User: How does this nanobody sit on its target, a bacterial protein with a resolvase/invertase-type recombinase catalytic domain?

Target: MAKIGYARVSTTDQNLDRQLEQLKHVDRLFQEAVSGVSKDRPQLKAMLDYIREGDIVVVTELERLGRNNQELTEVMNQIQTKGATLEVLNLPTFEGLKMIT

Starting nanobody: EVQLVESGGGLVQPGGSLTLSCAASGSTSGILAMAWYRQAPGKKRELVAGITNGGRTEYMDSVKGRFTISRDNAKNSVYLQMNSLRAEDTAVYYCAALVVLGLHDYYDYWGQGTLVTVSS

Modelled complex:
Amino acid sequence: MAKIGYARVSTTDQNLDRQLEQLKHVDRLFQEAVSGVSKDRPQLKAMLDYIREGDIVVVTELERLGRNNQELTEVMNQIQTKGATLEVLNLPTFEGLKMIT
Amino acid sequence: EVQLVESGGGLVQPGGSLTLSCAASGSTSGILAMAWYRQAPGKKRELVAGITNGGRTEYMDSVKGRFTISRDNAKNSVYLQMNSLRAEDTAVYYCAALVVLGLHDYYDYWGQGTLVTVSS
């Protein structure tokens, strides 16, 4: 069981330092900066190929994994298919529940 | 859809122990966190303990050191070990899950509750 981090910023949003600080305790980190024009995510694909059953995929926010619901769903399904678990560090608060942060 | 089924409630003496269980079924791939809440008669429902998929935990102050939340990923289950029970812990305990289906598409699902009574 390993903790596998993934960090992503756009070239116009350099919030990478905060993501790296929250992810510094993971066993392996995949990171990339992508433009809004390019759809390629080579480090996301590499991470999805790397993970194994029992691994924990760690991201700061869900939107790091996808830009829209279709992309997010595809990635979450791939993580589940590998038998891995998704950990989101900055979960939103939802009605009736006090969030765990 | 996610279904949550609690078990393990009952009558226990002050100072006693109980283990609550919650099994999740259905579309469980979107579960990001699970929690135990409780509600005593005439009071607001309150968070007791929560756990993320990665095992990060949170507890209300009054239960720290007495209650332990844990999870079993293979069974999609969470547990609440309750030790050193007090009369104030008497409540209906609810299992809850935070489920995501999309970037802005979050749902909270709740079990039916299990009664814990701490009384002499």
């Amino acid at each position: 069981m390993a903790k596998i981090g993934y960090a992503r910023v756009s070239t116009t949003d350099q919030n990478l330092d905060r993501q790296l600080e929250q992810l510094k305790h993971v066993d392996r980190l995949f990171q990339e900066a992508v433009s809004g024009v390019s759809k390629d995510r080579p480090q996301l694909k590499a991470m999805l190929d790397y993970i194994r059953e029992g691994d924990i995929v760690v991201v700061t926010e869900l939107e790091r994994l996808g830009r829209n619901n279709q992309e997010l769903t595809e990635v979450m399904n791939q993580i589940q298919t590998k038998g891995a678990t998704l950990e989101v560090l900055n979960l939103p608060t939802f009605e009736g529940l006090k969030m765990i942060t | 859809e996610v279904q949550l089924v609690e078990s393990g409630g009952g009558l226990v003496q002050p100072g006693g122990s109980l283990t609550l269980s919650c099994a999740a079924s259905g579309s469980t791939s979107g579960i990001l966190a699970m929690a135990w809440y409780r509600q005593a008669p005439g009071k607001k429902r309150e968070l007791v303990a929560g756990i993320t998929n990665g095992g990060r935990t949170e507890y209300m102050d009054s239960v720290k050191g007495r209650f332990t939340i844990s999870r079993d990923n293979a069974k999609n289950s969470v547990y609440l070990q309750m030790n050193s029970l007090r009369a104030e812990d008497t409540a209906v305990y609810y299992c809850a899950a935070l489920v995501v289906l999309g970037l802005h598409d979050y749902y909270d699902y709740w079990g039916q509750g299990t009664l814990v009574t701490v009384s002499s």

Expert: In CDR2, Thr52, Asn53 and Gly54 hydrogen-bond to target Glu87, and Arg56 forms a salt bridge with it. In CDR3, Val100, Leu103 and Tyr106 gather around target Leu62, while Leu98 rests on target Leu91 and Phe94. Numbering is sequential along each chain, without an antibody scheme. All structures and binding effects here are computed and would need experimental confirmation.

User: Does it bind better with Arg56Ile+Val100Phe+Leu103His?

Expert: No, it is predicted to bind far worse. No reliable pose emerges, but isoleucine cannot keep the salt bridge to target Glu87, and the new rings may fit poorly around target Leu62.

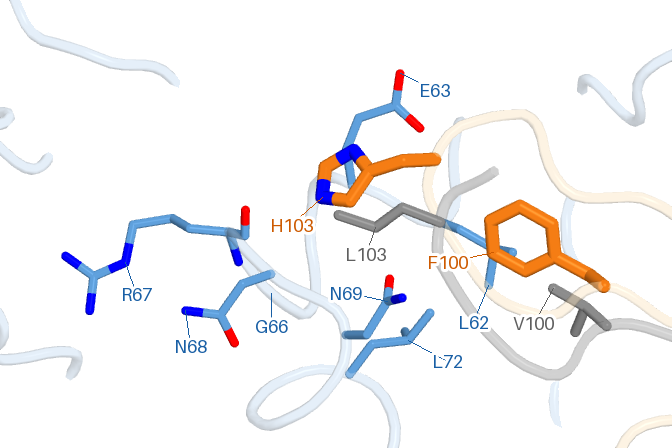
Leu103His and Val100Phe, overlaid on the earlier pose near target Leu62 and Leu72, with old side chains gray, new ones orange and target residues blue. Only one of the repeated predictions is pictured each time, with dashes for its possible hydrogen bonds; only those that persist from model to model count as bonds in the text.

User: Is binding lost with Gly54Ser+Leu98Glu+Asp108Met?

Expert: Yes, predicted binding declines. Ser54 reaches target Ile56, but the pose shifts and Asn53 loses its hydrogen bond to target Glu87. Glu98 puts a charge against target Phe94 and Leu97, which may be costly.

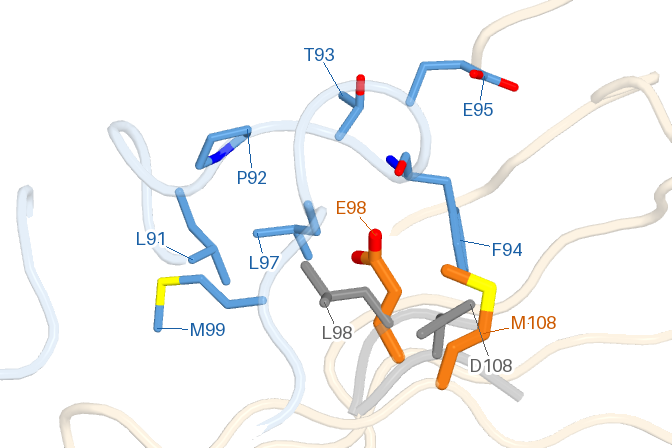
Leu98Glu and Asp108Met near target Leu91, Phe94 and Leu97.

User: Does Ile51Val reduce affinity?

Expert: No, predicted affinity stays about the same. Neither side chain makes steady contact, although Asn53 loses its bond to target Glu87. The starting design remains the baseline.

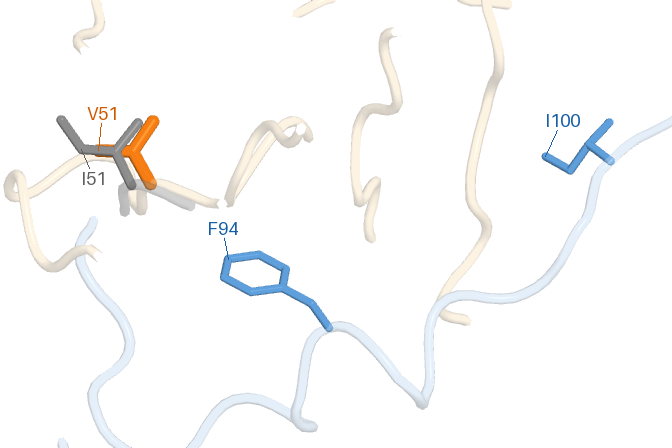
Ile51Val with target Phe94 and Ile100.

User: Is binding better with Gly102Ser+Leu103Met+Tyr106His?

Expert: No, the prediction is worse, and the pose uncertain. Leu103 fits between target Leu62 and Leu72, and Tyr106 covers target Leu62 and Pro92; the replacements may disturb that fit.

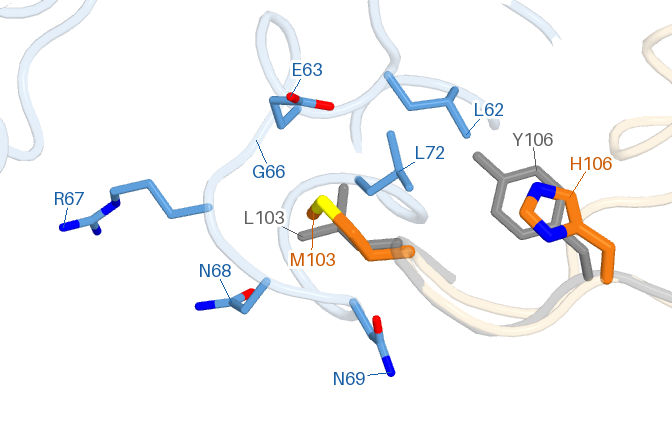
Leu103Met and Tyr106His near target Leu62, Asn69 and Leu72.

User: Is binding lost with Asn53Ser+Gly54Ser+Tyr107Glu?

Expert: Yes, modelled binding declines, with no dependable pose. Tyr107 has no steady contact to lose, but serine may be too short to replace Asn53's hydrogen bond to the target Leu86 backbone.

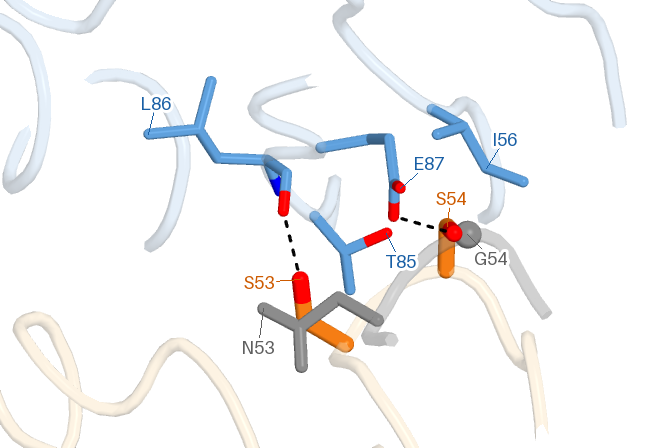
Asn53Ser and Gly54Ser beside target Leu86 and Glu87.

User: Does Thr28Ile+Gly30Trp+Gly54Met reduce affinity?

Expert: No, it raises predicted affinity and becomes the baseline. Trp30 lies on target Thr73 and Met76 and hydrogen-bonds to Gln80. Met54 keeps the backbone bond to target Glu87 and adds packing against Lys3, Ile56 and Val58. Both plausibly cover surface that glycine leaves bare, while Ile28 makes no lasting contact.

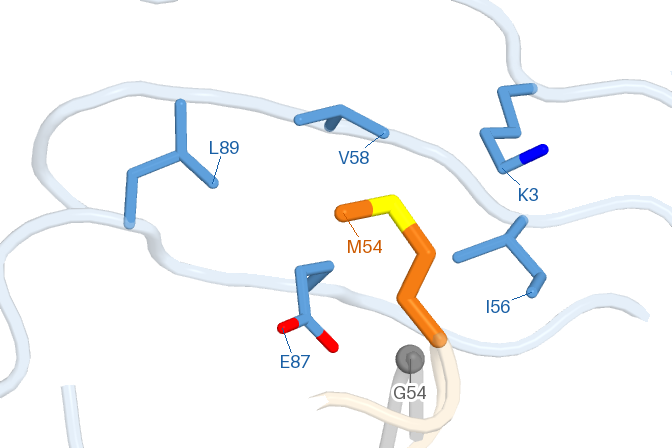
Gly54Met among target Lys3, Ile56, Val58 and Glu87.

User: Does it bind better with Asp108Leu?

Expert: Yes, predicted binding improves, and the mutation joins the baseline. Aspartate only grazes target Gly96 and Leu97, and leucine only grazes Leu97 and Ile100, so contacts explain little. Removing a charge beside nonpolar surface may help.

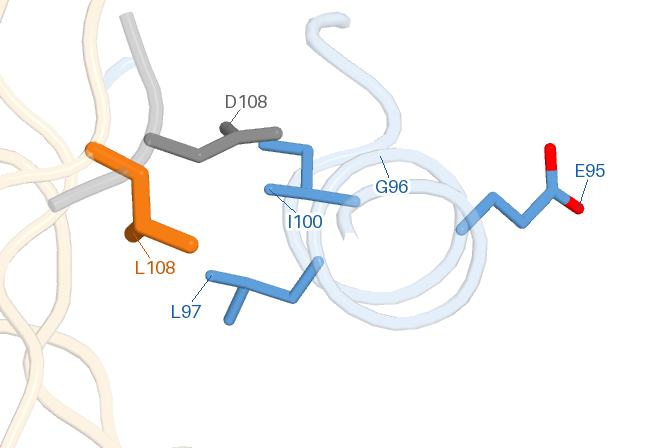
Asp108Leu near target Gly96, Leu97 and Ile100.

User: Is binding lost with Ser27Asn+Gly102Ala+Tyr106Pro?

Expert: Yes, predicted binding falls sharply. Binder positions 27 and 102 stay peripheral, while Pro106 gives up tyrosine's packing against target Leu62 and Leu91 and may distort the loop.

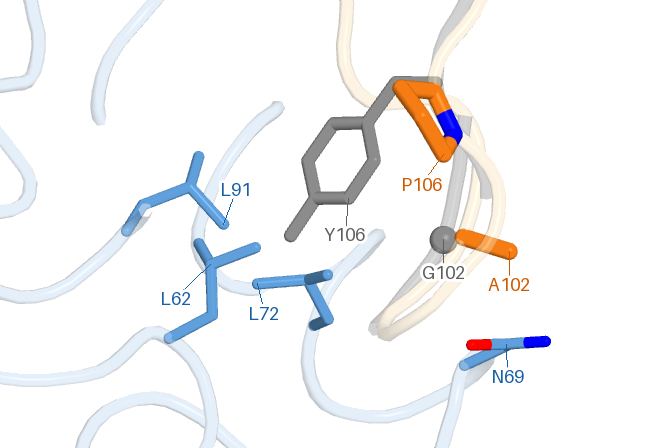
Tyr106Pro and Gly102Ala with target Leu62, Leu72 and Leu91.

User: Does Ser27Tyr+Arg56Ile+Leu98Gln reduce affinity?

Expert: Yes, computed affinity drops greatly. Tyr27 stays marginal and Gln98 still meets target Leu97, but Ile56 loses the salt bridge to target Glu87, a likely contributor.

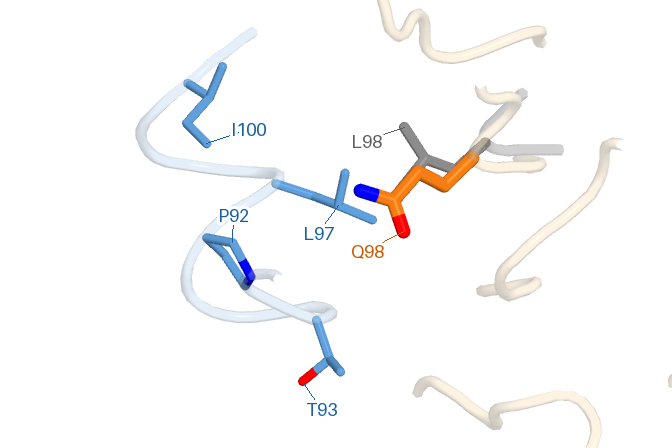
Leu98Gln near target Pro92, Leu97 and Ile100.

User: Is binding better with Gly26Asn+Ile51Glu+Arg56Ser?

Expert: No, it is predicted to be far worse. The bridge to target Glu87 disappears again. Binder positions 26 and 51 have little contact, though a charge at 51 could unsettle the nanobody's fold.

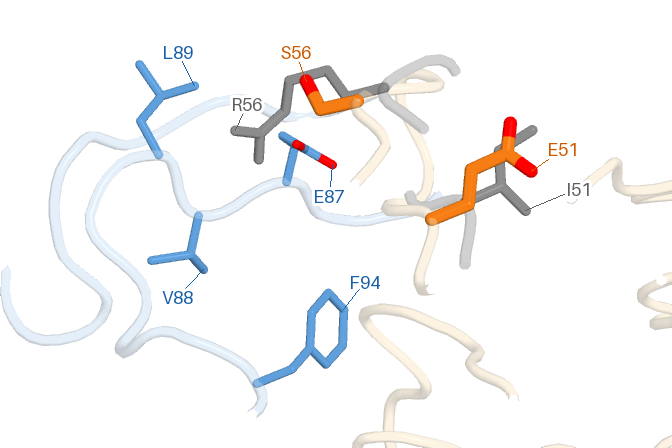
Arg56Ser and Ile51Glu with target Glu87 and Phe94.

User: Is binding lost with Glu58Gly?

Expert: Yes, predicted binding declines steeply, leaving no trustworthy pose. Glu58 only brushes target Phe94, so its contacts do not explain this.

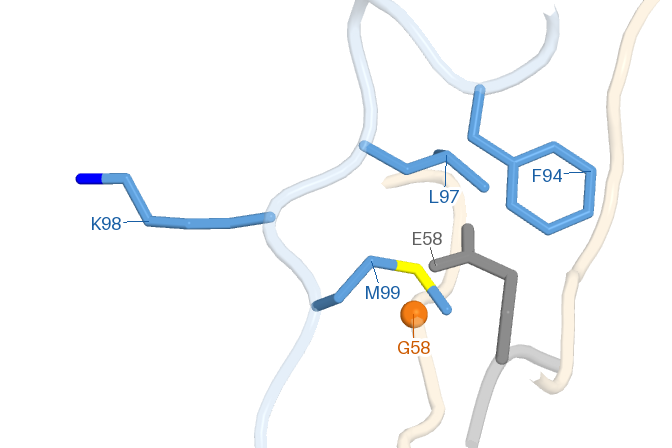
Glu58Gly near target Phe94, Leu97 and Lys98.

User: Does Asn53Phe+Leu98Phe+Leu103Tyr reduce affinity?

Expert: Yes, predicted affinity is far lower, and the pose unresolved. Phe53 cannot make asparagine's side-chain bond to target Leu86, and rings may crowd the leucines' sites at target Leu97 and Leu62.

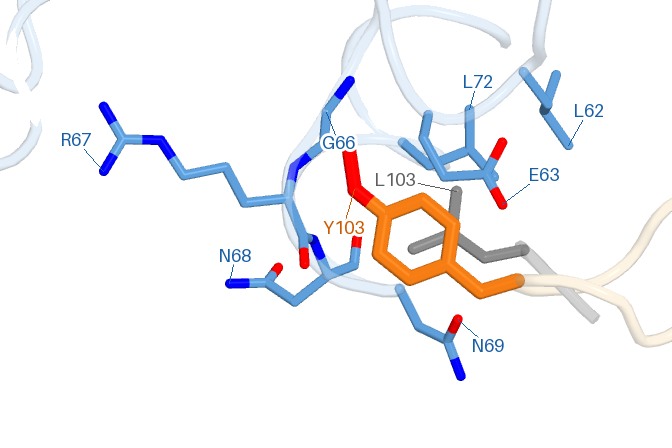
Leu103Tyr near target Leu62, Asn68 and Leu72.

User: Does it bind better with Thr52Ser+Asn53Leu+Leu103Ile?

Expert: No, modelled binding is far worse, with no clear pose. This step alters residues that hydrogen-bond to target Glu87, Leu86 and Asn69, and their effects cannot be separated.

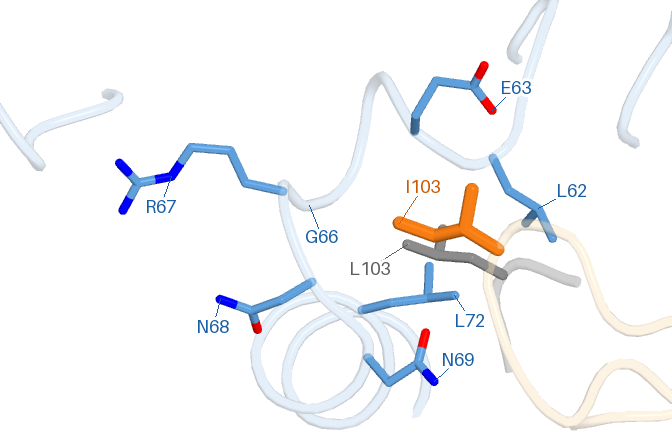
Leu103Ile near target Leu62, Asn69 and Leu72.

User: Is binding lost with Tyr106Gln?

Expert: Yes, the predicted loss is large. The new placement is uncertain, but this baseline may depend on the ring's packing against target Leu62 and Leu91.

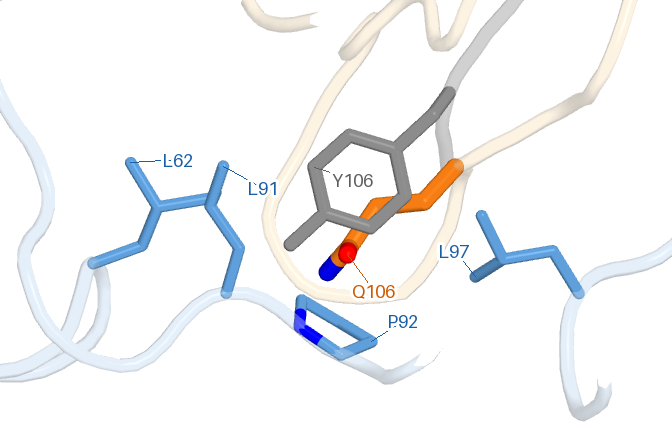
Tyr106Gln with target Leu62, Leu91 and Pro92.

User: Does Leu98Asn+Leu103Ile+Tyr106Thr reduce affinity?

Expert: Yes, it greatly reduces predicted affinity. Asn98 leaves target Leu97, Ile103 loses target Leu62, Leu72 and the bond to Asn69, and Thr106 has no steady partner. Thinner nonpolar packing probably contributes.

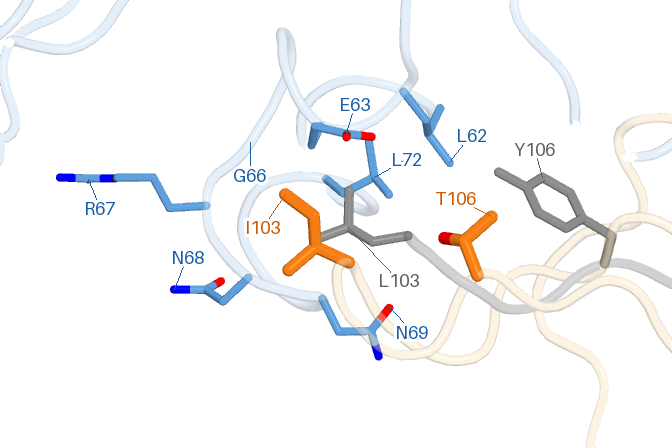
Leu103Ile and Tyr106Thr with target Leu62, Glu63 and Leu72.

User: Is binding better with Val100Glu?

Expert: No, the prediction is far worse, without a credible pose. Valine sits against target Leu62, where burying a carboxylate is probably unfavorable.

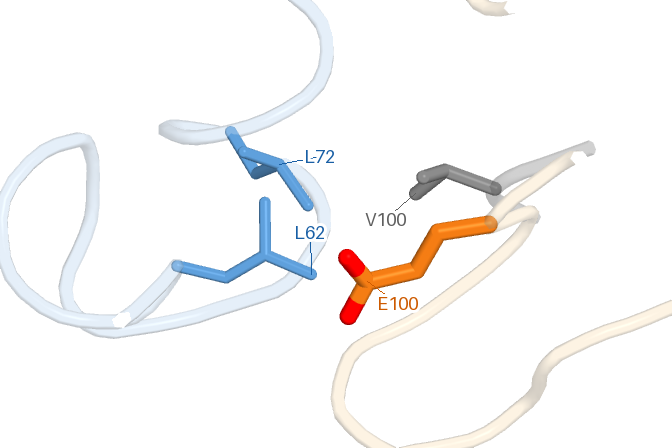
Val100Glu, overlaid on the earlier pose, near target Leu62 and Leu72.

User: Is binding lost with Trp30Gly?

Expert: Yes, predicted binding falls a long way. Packing against target Thr73 and Met76 largely vanishes, although Val100 regains the latter, and Ser29 loses its bond to target Ala84. This reversal isolates Trp30 as a contributor.

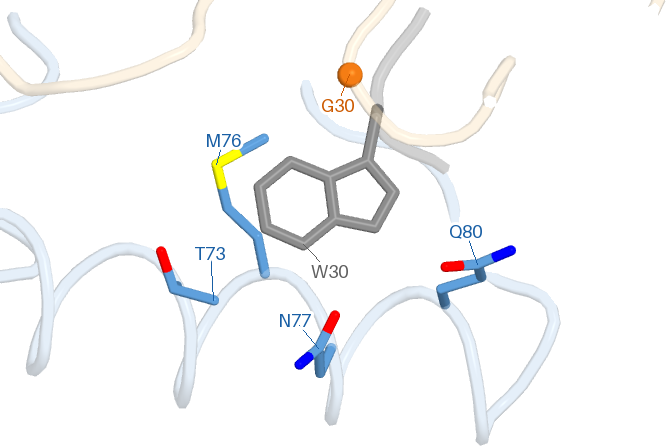
Trp30Gly beside target Thr73, Met76 and Gln80.

User: Does Glu58Gly+Tyr106Gln+Tyr107Asp reduce affinity?

Expert: No, predicted affinity rises, making this the baseline. Gly58 still skims target Phe94, Gln106 loosens contact with target Leu62 and Leu91, Asp107 brushes target Ile100, and Tyr37 gains target Thr101. These contacts hardly explain the gain. Glu58Gly and Tyr106Gln each fare far worse alone, so their effects appear to depend on context.

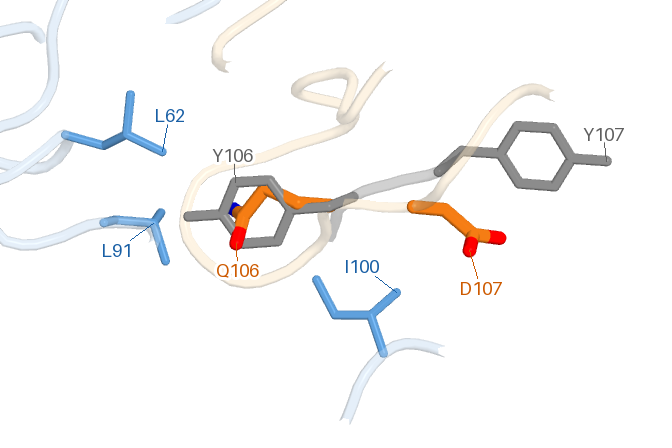
Tyr106Gln and Tyr107Asp with target Leu62, Leu91 and Ile100.

User: Does it bind better with Asn53Tyr?

Expert: No, it is predicted to bind far worse. The bonds to target Leu86 and Glu87 disappear, and in a different pose Tyr53 merely grazes target Met76, Asn77 and Gln80. The ring probably cannot fit asparagine's site.

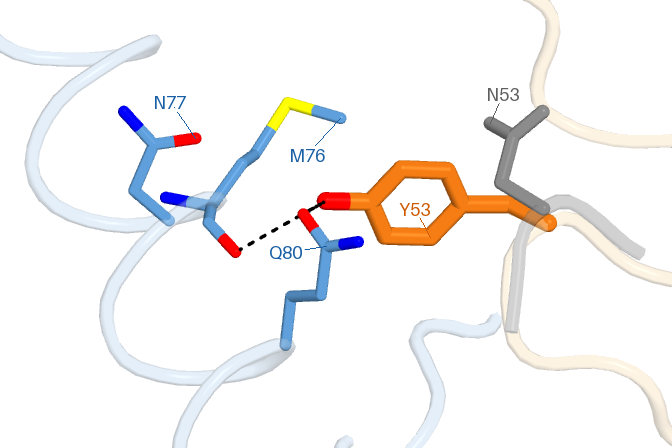
Asn53Tyr near target Met76, Asn77 and Gln80, with the old binder overlaid on the new pose.

User: Which design comes out best?

Expert: The one carrying Thr28Ile+Gly30Trp+Gly54Met+Glu58Gly+Tyr106Gln+Tyr107Asp+Asp108Leu. It is predicted to bind far better than the start, with a confidently modelled interface.

Final nanobody: EVQLVESGGGLVQPGGSLTLSCAASGSISWILAMAWYRQAPGKKRELVAGITNMGRTGYMDSVKGRFTISRDNAKNSVYLQMNSLRAEDTAVYYCAALVVLGLHDQDLYWGQGTLVTVSS

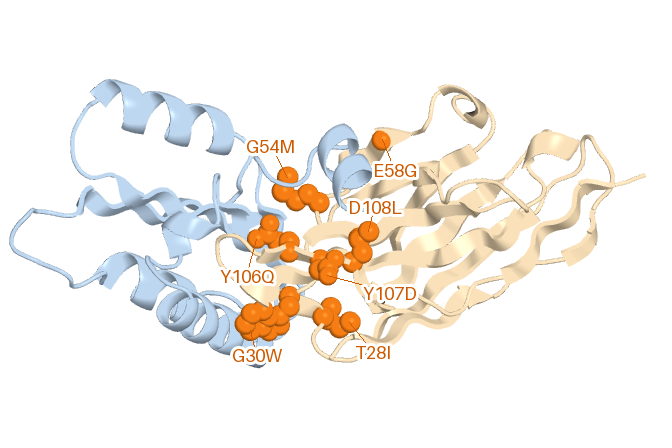
The final complex, with the target pale blue, the binder pale orange and mutated side chains as orange spheres.

User: What does this target want from a binder?

Expert: The predictions favor a polar grip on target Leu86 and Glu87: compact hydrogen-bonding residues at binder Thr52 and Asn53, and a positive charge at Arg56. Around it they favor nonpolar packing, with a large ring at Trp30 on target Thr73 and Met76, aliphatic Val100 and Leu103 on target Leu62, and Leu98 and Leu108 by target Ile100. Met54 covers target Ile56 and Val58, though its contribution is never isolated.

They disfavor a bulky ring at binder position 53, acidic side chains against the nonpolar patches, and combinations that remove Arg56 or Leu103. Gly58 and Gln106 are favored together with Asp107, but neither is favored alone.